Nanobody binder design against UPF0337 protein pc0632

The target is the bacterial UPF0337 protein pc0632: MNKDQIEGEWKNIKGIVKEKWGKLTDNDLTEINGQREQMLGKLQSLYGYSKEQAEKEWKDFQDKHR

The starting nanobody, numbered sequentially along its chain, is: EVQLVESGGRLVRTGGSLRLSCAASGSISSIDAMGWFRQAPGKEREVVALIDIGLGLTWHADFVKGRFTISRDNAKNTVYLQMNSLKPEDTAVYYCAAYLLNISETYWGQGTQVTVSS

Folding the sequences together gives this model.
């Protein structure tokens, strides 16, 4: 793989997240830092989800993009 | 500016399991994604699995789906590759990688050798 192919792999996974949840900023992603409860809290605050709804949306999203 | 140290590679039998670790240090707050790549002798380096640091979204190449799982320990800035049902064709040097979006750069570890025997 050349440098452009490698960078393309990185950008594709990040783009998938921002396409689904466009209200998430880069700063939001930094604050979440892979922590499930922080992620669920951000989805609740930005999109008005209940905790159960946020859990379902995240699970469905991960399953679709595995 | 980012240092990546892989560990855990060794000789294992076909059907065996192995867990690789990659510890990140240095400017770790700038890491947007991490992943595992591998390179067999005489072949090009290929992507194995990736993890987005922000939301923890994982991706696995088709040739390892159901067998390998990437994960991250949030507290330790460490990513893992759990490898199950290993095959001789999985023999390769496995490289940890980290991506820094702000400078569009990929940092690489030195690699860890995985050898799968019959």
């Amino acid at each position: 793989m050349n440098k452009d192919q490698i960078e393309g792999e990185w950008k594709n996974i990040k783009g998938i997240v921002k396409e689904k949840w466009g209200k998430l900023t880069d700063n939001d992603l930094t604050e979440i830092n892979g922590q499930r409860e922080q992620m669920l809290g951000k989805l609740q605050s930005l999109y008005g989800y209940s905790k159960e709804q946020a859990e379902k949306e995240w699970k469905d999203f991960q399953d679709k993009h595995r | 500016e980012v240092q990546l140290v892989e560990s855990g590679g060794r000789l294992v039998r076909t059907g065996g399991s192995l867990r690789l670790s990659c510890a990140a240090s240095g400017s770790i707050s700038s890491i947007d994604a991490m992943g595992w790549f591998r390179q067999a002798p005489g072949k090009e380096r290929e992507v194995v699995a990736l993890i987005d640091i922000g939301l923890g979204l994982t991706w696995h190449a088709d040739f390892v789906k159901g067998r390998f799982t990437i994960s991250r320990d949030n507290a330790k800035n460490t990513v893992y590759l759990q490898m199950n049902s290993l095959k001789p064709e999985d023999t390769a040097v496995y490289y940890c990688a980290a991506y820094l979006l702000n400078i569009s750069e990929t940092y690489w570890g030195q690699g860890t050798q995985v050898t799968v025997s019959s």

Nothing here is measured at the bench, and all structures and outcomes are model predictions.

Trial 1 makes the swap Y99E in the binder's CDR3, where the tyrosine hydrogen-bonds to target E7 and lies against target W10. The predicted effect is positive, and this design becomes the reference, the running best on which further swaps are made. E99 keeps only the W10 contact, and the binder shifts, bringing its L55 into a backbone hydrogen bond with target Q62. The gain may owe more to this repositioning than to the glutamate itself.

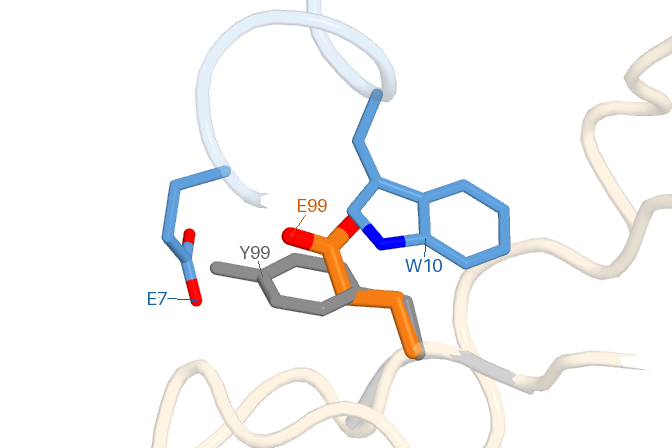
Y99E near target E7 and W10, with the old binder laid onto the new pose, the old side chain gray, the new one orange and target residues blue. Each close-up shows one of several predicted models, with close polar atoms joined by dashes; the text follows the consensus of the predictions, so the two can differ.

Trial 2 pairs L57I in CDR2 with E99R. The leucine touches target W58, F61 and Q62, and the glutamate touches target W10. The pair is predicted to be advantageous and joins the reference. I57 adds target I13, I16 and H65 to the leucine's contacts, while R99 forms a salt bridge with target E7. A better hydrophobic fit, the charge pairing or both could be responsible.

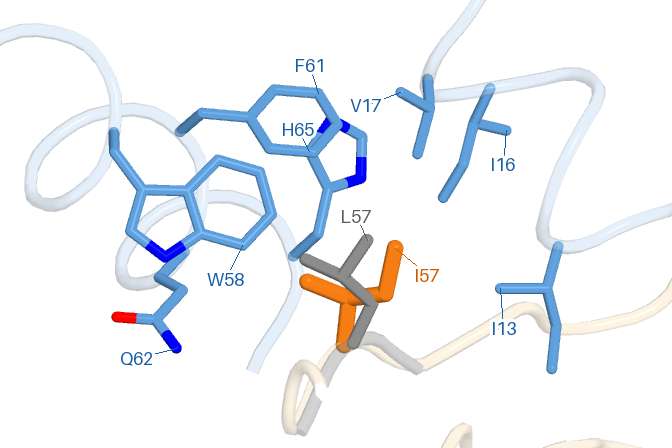
L57I among target I13, I16, V17, W58, F61, Q62 and H65.

Trial 3, I57D, replaces the isoleucine lying on that largely nonpolar helical surface. It is predicted to be severely damaging, and the model cannot place the binder reliably. A carboxylate probably pays heavily for shedding water among the target's isoleucines and aromatic rings.

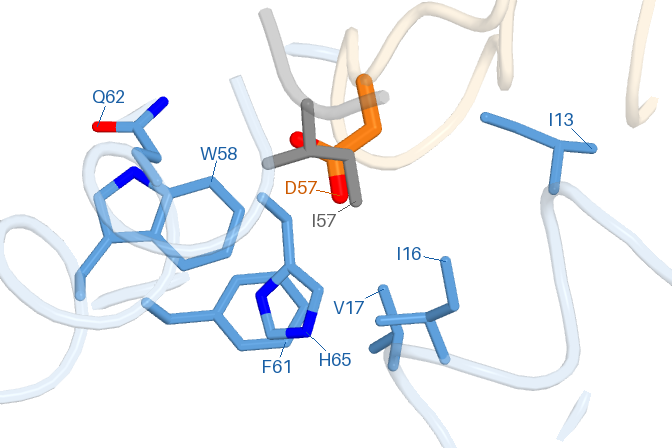
I57D with target I13, I16, V17, W58, F61, Q62 and H65.

Trial 4 combines D52Y, L101K and E105D. The old residues respectively contact target I13, contact target N33 and graze target K3. The variant comes out behind in the prediction. Y52 adds a hydrogen bond to the target's W10 backbone, K101 brushes target Q35 and D105 pairs with K3, but binder R99 loses its salt bridge. These mixed changes single out no one swap.

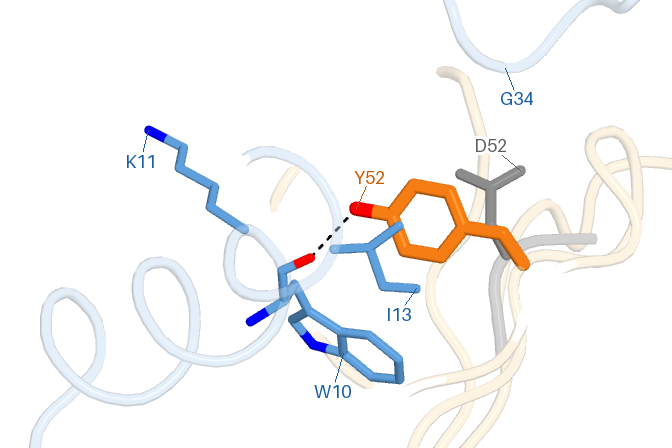
D52Y beside target W10, K11, I13 and G34.

Trial 5 tests L101D alone, changing the CDR3 leucine that rests on target N33. The swap is predicted to be tolerated, without a gain, so the reference stands. D101 makes no lasting contact, which suggests that the leucine's contact is worth little.

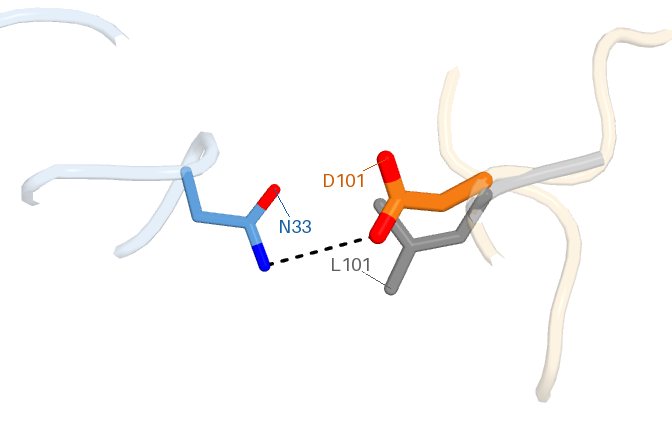
L101D near target N33.

Trial 6 is L55T in CDR2, where the leucine meets target G34 and W58 and has its backbone bond to Q62. This design is predicted to bind more weakly. T55 retains W58 and Q62 but loses G34, and binder I57 parts from W58. The shorter, more polar side chain probably fills the site less well.

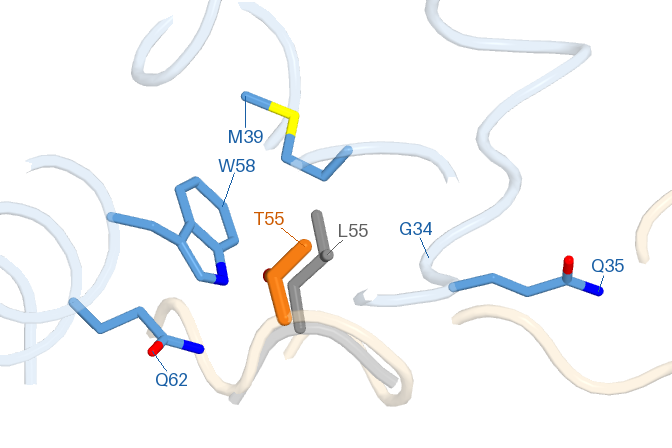
L55T with target G34, Q35, M39, W58 and Q62.

Trial 7 makes S104H at a CDR3 serine that only skims target K3 and E7. The prediction is essentially unchanged, and the swap is not kept. Histidine stays just as loosely engaged, consistent with a position on the rim of the interface.

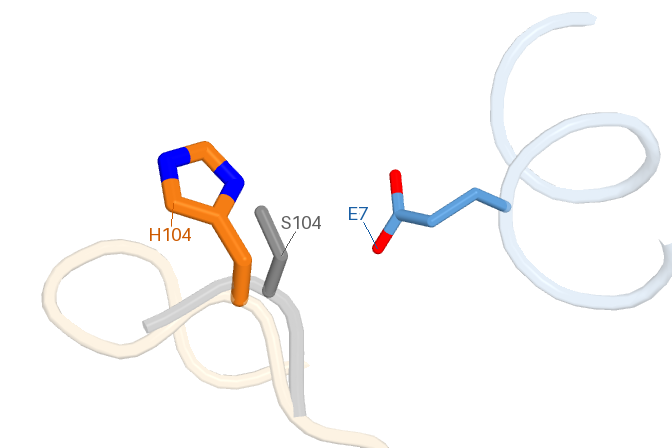
S104H near target E7.

Trial 8 brings together G35W, T58Y and A98E. Binder G35 and A98 lie just within reach of target W10, while T58 hydrogen-bonds to the backbone of target H65 and leans on R66. The predicted effect is strongly negative. The binder moves, W35 meets target I6 and E9, Y58 loses the H65 bonds and E98 finds no stable partner. Crowding by the larger side chains is plausible, though their effects cannot be separated.

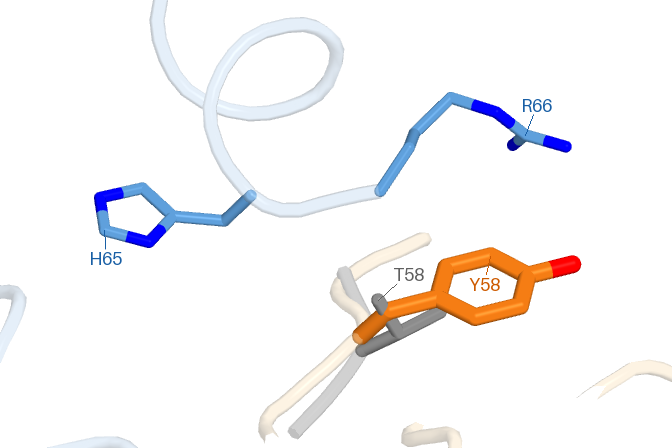
T58Y beside target H65 and R66.

Trial 9, R99K, changes the arginine that pairs with target E7 and covers target W10. The two designs come out level in the prediction, and arginine stays. K99 keeps W10 without the salt bridge, while binder E44 gains a hydrogen bond to the target's M1 backbone. The bridge therefore seems dispensable, or at least replaceable.

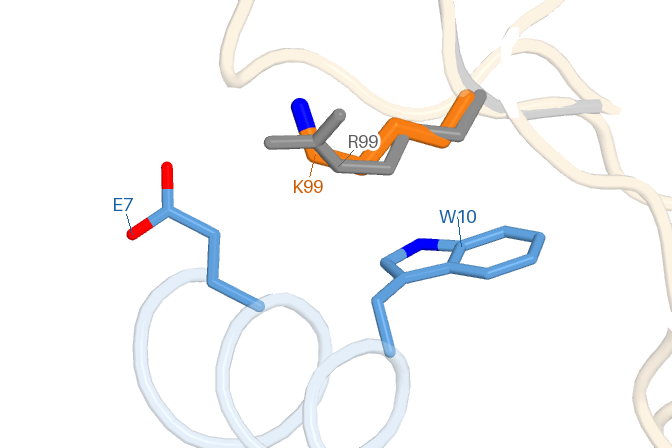
R99K with target E7 and W10.

Trial 10 puts G35D into CDR1, where the glycine makes only glancing contact with target W10. The variant is predicted to bind far more weakly, and no dependable binding arrangement emerges. There may be too little room beside W10 for a side chain of this size, especially a charged one, which would also fit the G35W combination.

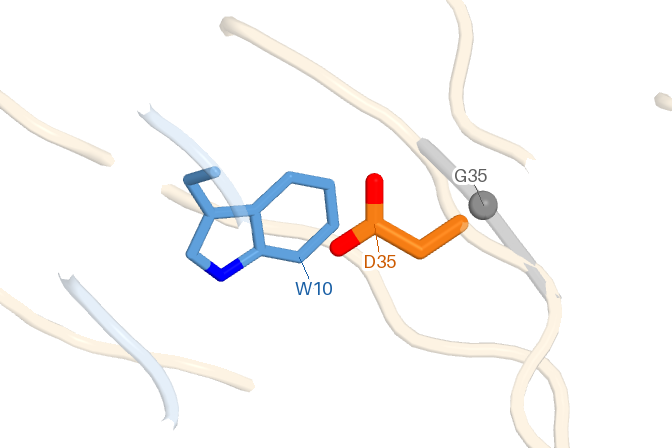
G35D near target W10, with the variant laid onto the earlier design's pose.

Trial 11 applies D52Y, R99Y and S104G. In the reference, D52 touches target I13, R99 engages target E7 and W10, and S104 skims target K3 and E7. The set is predicted to be damaging. Y52 hydrogen-bonds to the target backbone at E9 and W10, Y99 trades the salt bridge for a hydrogen bond, and G104 remains peripheral. Binder I57 loses target I16 and binder T58 loses target R66, so the new bonds may come at the expense of CDR2 packing.

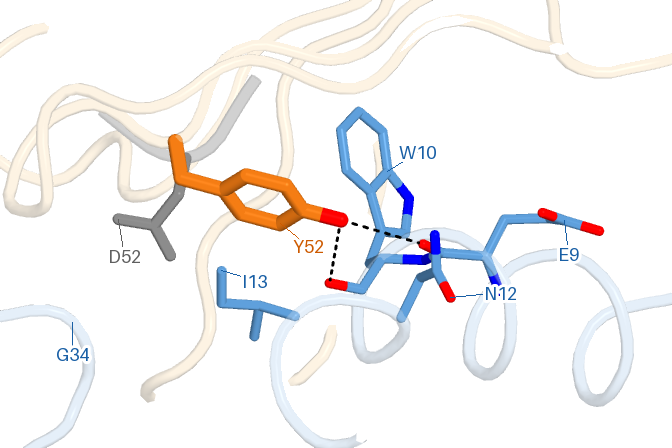
D52Y among target E9, W10, N12, I13 and G34.

Trial 12 makes L55S, R99E and S104E, changing the leucine on target G34 and W58 and two residues next to target E7. It falls far behind the reference in the prediction. In a shifted pose, S55 touches only target V17, E99 hydrogen-bonds to target W10 and E104 sits close to the similarly charged E7. Lost hydrophobic bulk and charge repulsion may both contribute.

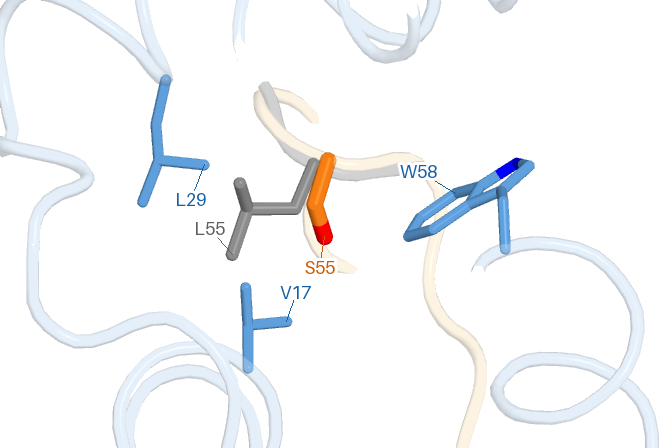
L55S with target V17, L29 and W58, the old binder laid onto the new pose.

Trial 13 groups R99E, I103G and S104G in CDR3. The arginine holds target E7 and W10, the isoleucine has no regular partner and the serine is marginal. The predicted effect is heavily negative, leaving the binder's placement uncertain. Glutamate at 99 is favorable in the setting of trial 1, so its charge may not be the whole explanation; adjacent glycines could also loosen the loop.

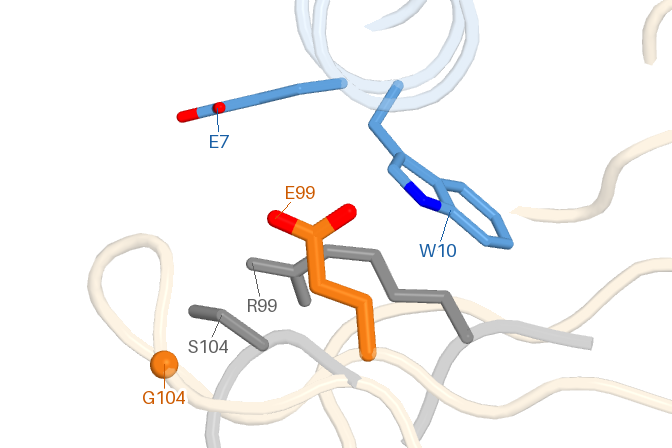
R99E and S104G near target E7 and W10.

Trial 14 is T58S, at the CDR2 threonine bonded to the target's H65 backbone and resting against R66. The design is predicted to bind more tightly and becomes the reference. S58 preserves the H65 bonds and exchanges the packing against R66 for a hydrogen bond to its backbone. Removing the methyl group may let the hydroxyl settle closer to the end of the target chain.

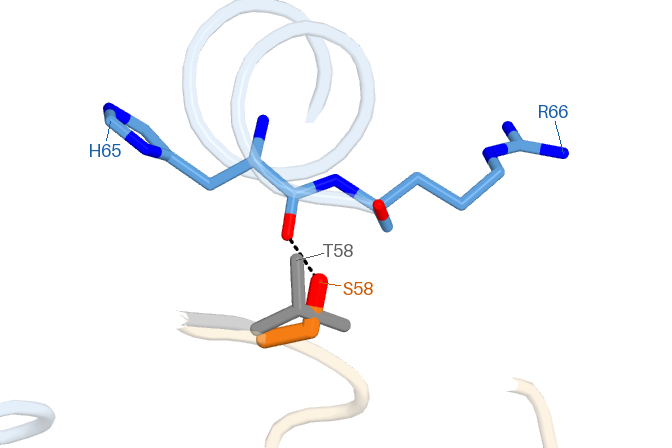
T58S beside target H65 and R66.

Trial 15, L50Y, alters a CDR2 leucine seated against target W10 and I13. The swap is predicted to be highly damaging. Y50 keeps both contacts and adds a hydrogen bond to the target's K11 backbone, but binder L55 loses a backbone bond to target G34 that the current reference has. The larger ring may push the rest of the loop out of place.

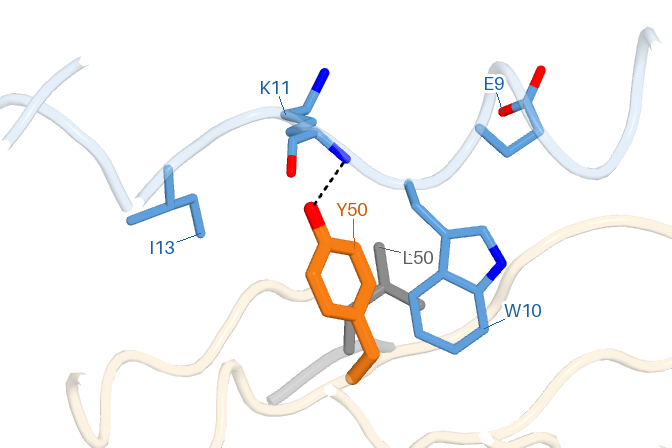
L50Y with target E9, W10, K11 and I13, the old binder laid onto the new pose.

Trial 16 combines I51V, R99F and S104K. Binder I51 grazes target I13, R99 contacts target E7 and W10, and S104 lies near target K3 and E7. Predicted binding is weaker. V51 brushes W10, F99 lies against target I6 and W10, and K104 makes a backbone hydrogen bond to K3. The salt bridge disappears, as does the contact of binder I57 with target W58, but the cause remains unclear.

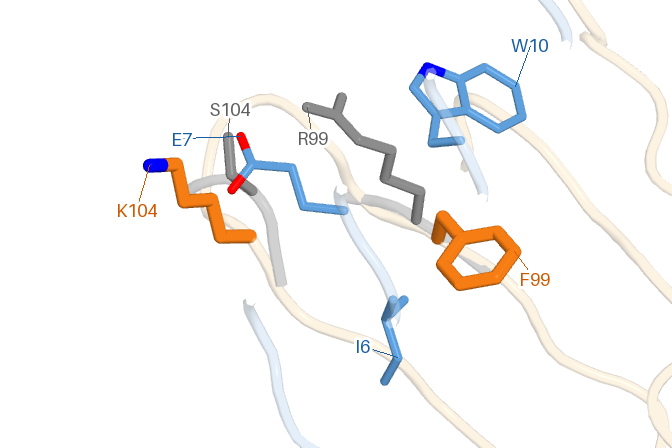
R99F and S104K with target I6, E7 and W10.

Trial 17 pairs S58G with R99V, replacing the serine bonded to target H65 and R66 and the arginine at target E7 and W10. The pair comes out far behind in the prediction, with no trustworthy pose from which to read contacts. Shortening both side chains may weaken two separate parts of the interface at once.

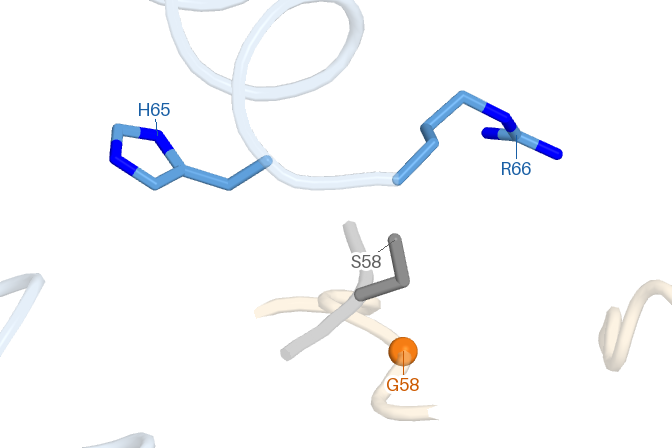
S58G near target H65 and R66.

Trial 18 introduces I51W, L55T and S104N. Binder I51 and S104 are marginal contacts, whereas L55 now sits against target G34, M39 and W58. Much weaker binding is predicted. W51 and N104 remain marginal, T55 gives up G34 and M39, and binder S58 loses its bond to target R66. Threonine is already unfavorable alone in trial 6, and the bulky tryptophan may add strain within CDR2.

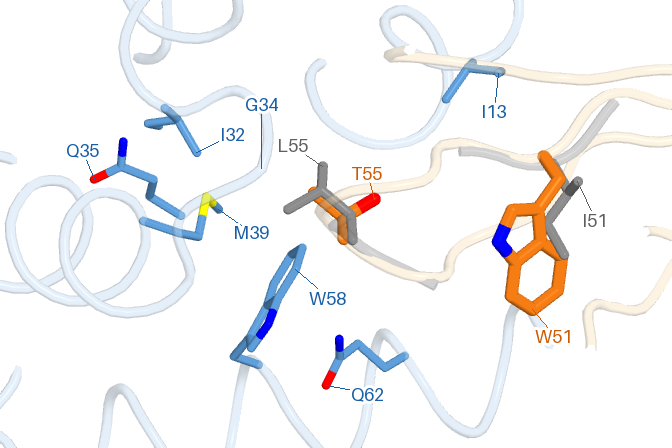
L55T and I51W among target I13, I32, G34, Q35, M39, W58 and Q62.

Trial 19 makes A33S, D52S and L55M. The alanine touches target W10, the aspartate target I13, and the leucine target G34, M39 and W58. The variant comes out ahead in the prediction and becomes the reference. Both serines keep the old contacts, while M55 holds W58 and the backbone bond to target Q62 and trades G34 and M39 for target V17. A flexible hydrophobic chain at 55 or the removal of charge beside I13 could help, but no swap is isolated.

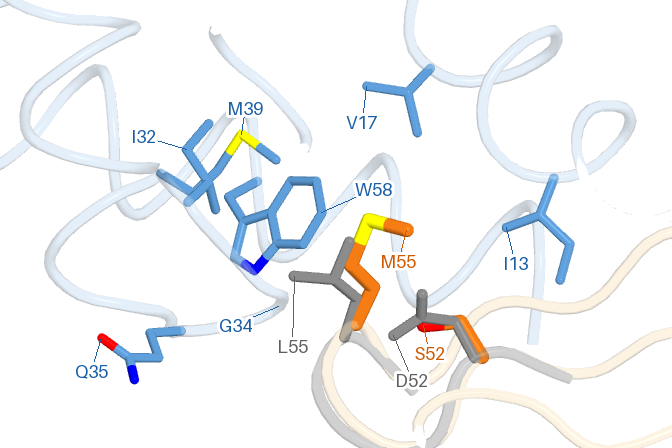
L55M and D52S among target I13, V17, I32, G34, Q35, M39 and W58.

The best design overall is that of trial 19, which carries A33S, D52S, L55M, L57I, T58S and Y99R. It is predicted to bind far more tightly than the start, with moderate confidence in the modelled interface. Its sequence is: EVQLVESGGRLVRTGGSLRLSCAASGSISSIDSMGWFRQAPGKEREVVALISIGMGISWHADFVKGRFTISRDNAKNTVYLQMNSLKPEDTAVYYCAARLLNISETYWGQGTQVTVSS

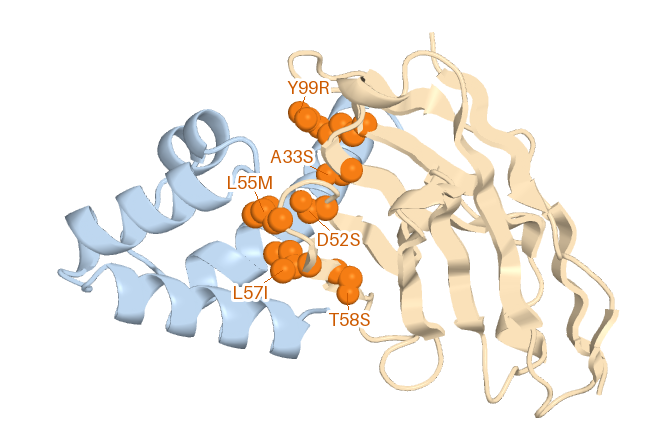
The whole final complex, with the target pale blue, the binder pale orange and side chains that differ from the start as orange spheres.

Against this target, the predictions favor nonpolar cover for the helical surface formed by I13, I16, V17, W58 and F61. The binder's CDR2 supplies it with leucine at 50, leucine or methionine at 55 and isoleucine at 57. Serine at binder 58 suits the backbone of target H65 and R66, and serines at binder 33 and 52 are at least compatible with the fit. Target W10 is the other hub, surrounded by binder S33, L50, A97, R99 and T106, while framework F37, R45, V47 and W108, none of them varied, cover target M1, I6 and E9. Arginine and lysine serve about equally at binder 99, and positions 101 and 104 each accept the single swap tried.

The predictions disfavor aspartate at binder 35 or 57, tyrosine at 50 and threonine at 55, and they support keeping glycine at 35. Tyrosine at 52 or 58, added acids near target E7 and new glycines in the loops also warrant caution, though that evidence comes only from combined swaps. Extra hydrogen bonds bring no predicted gain in the variants where they accompany a large new ring in CDR2.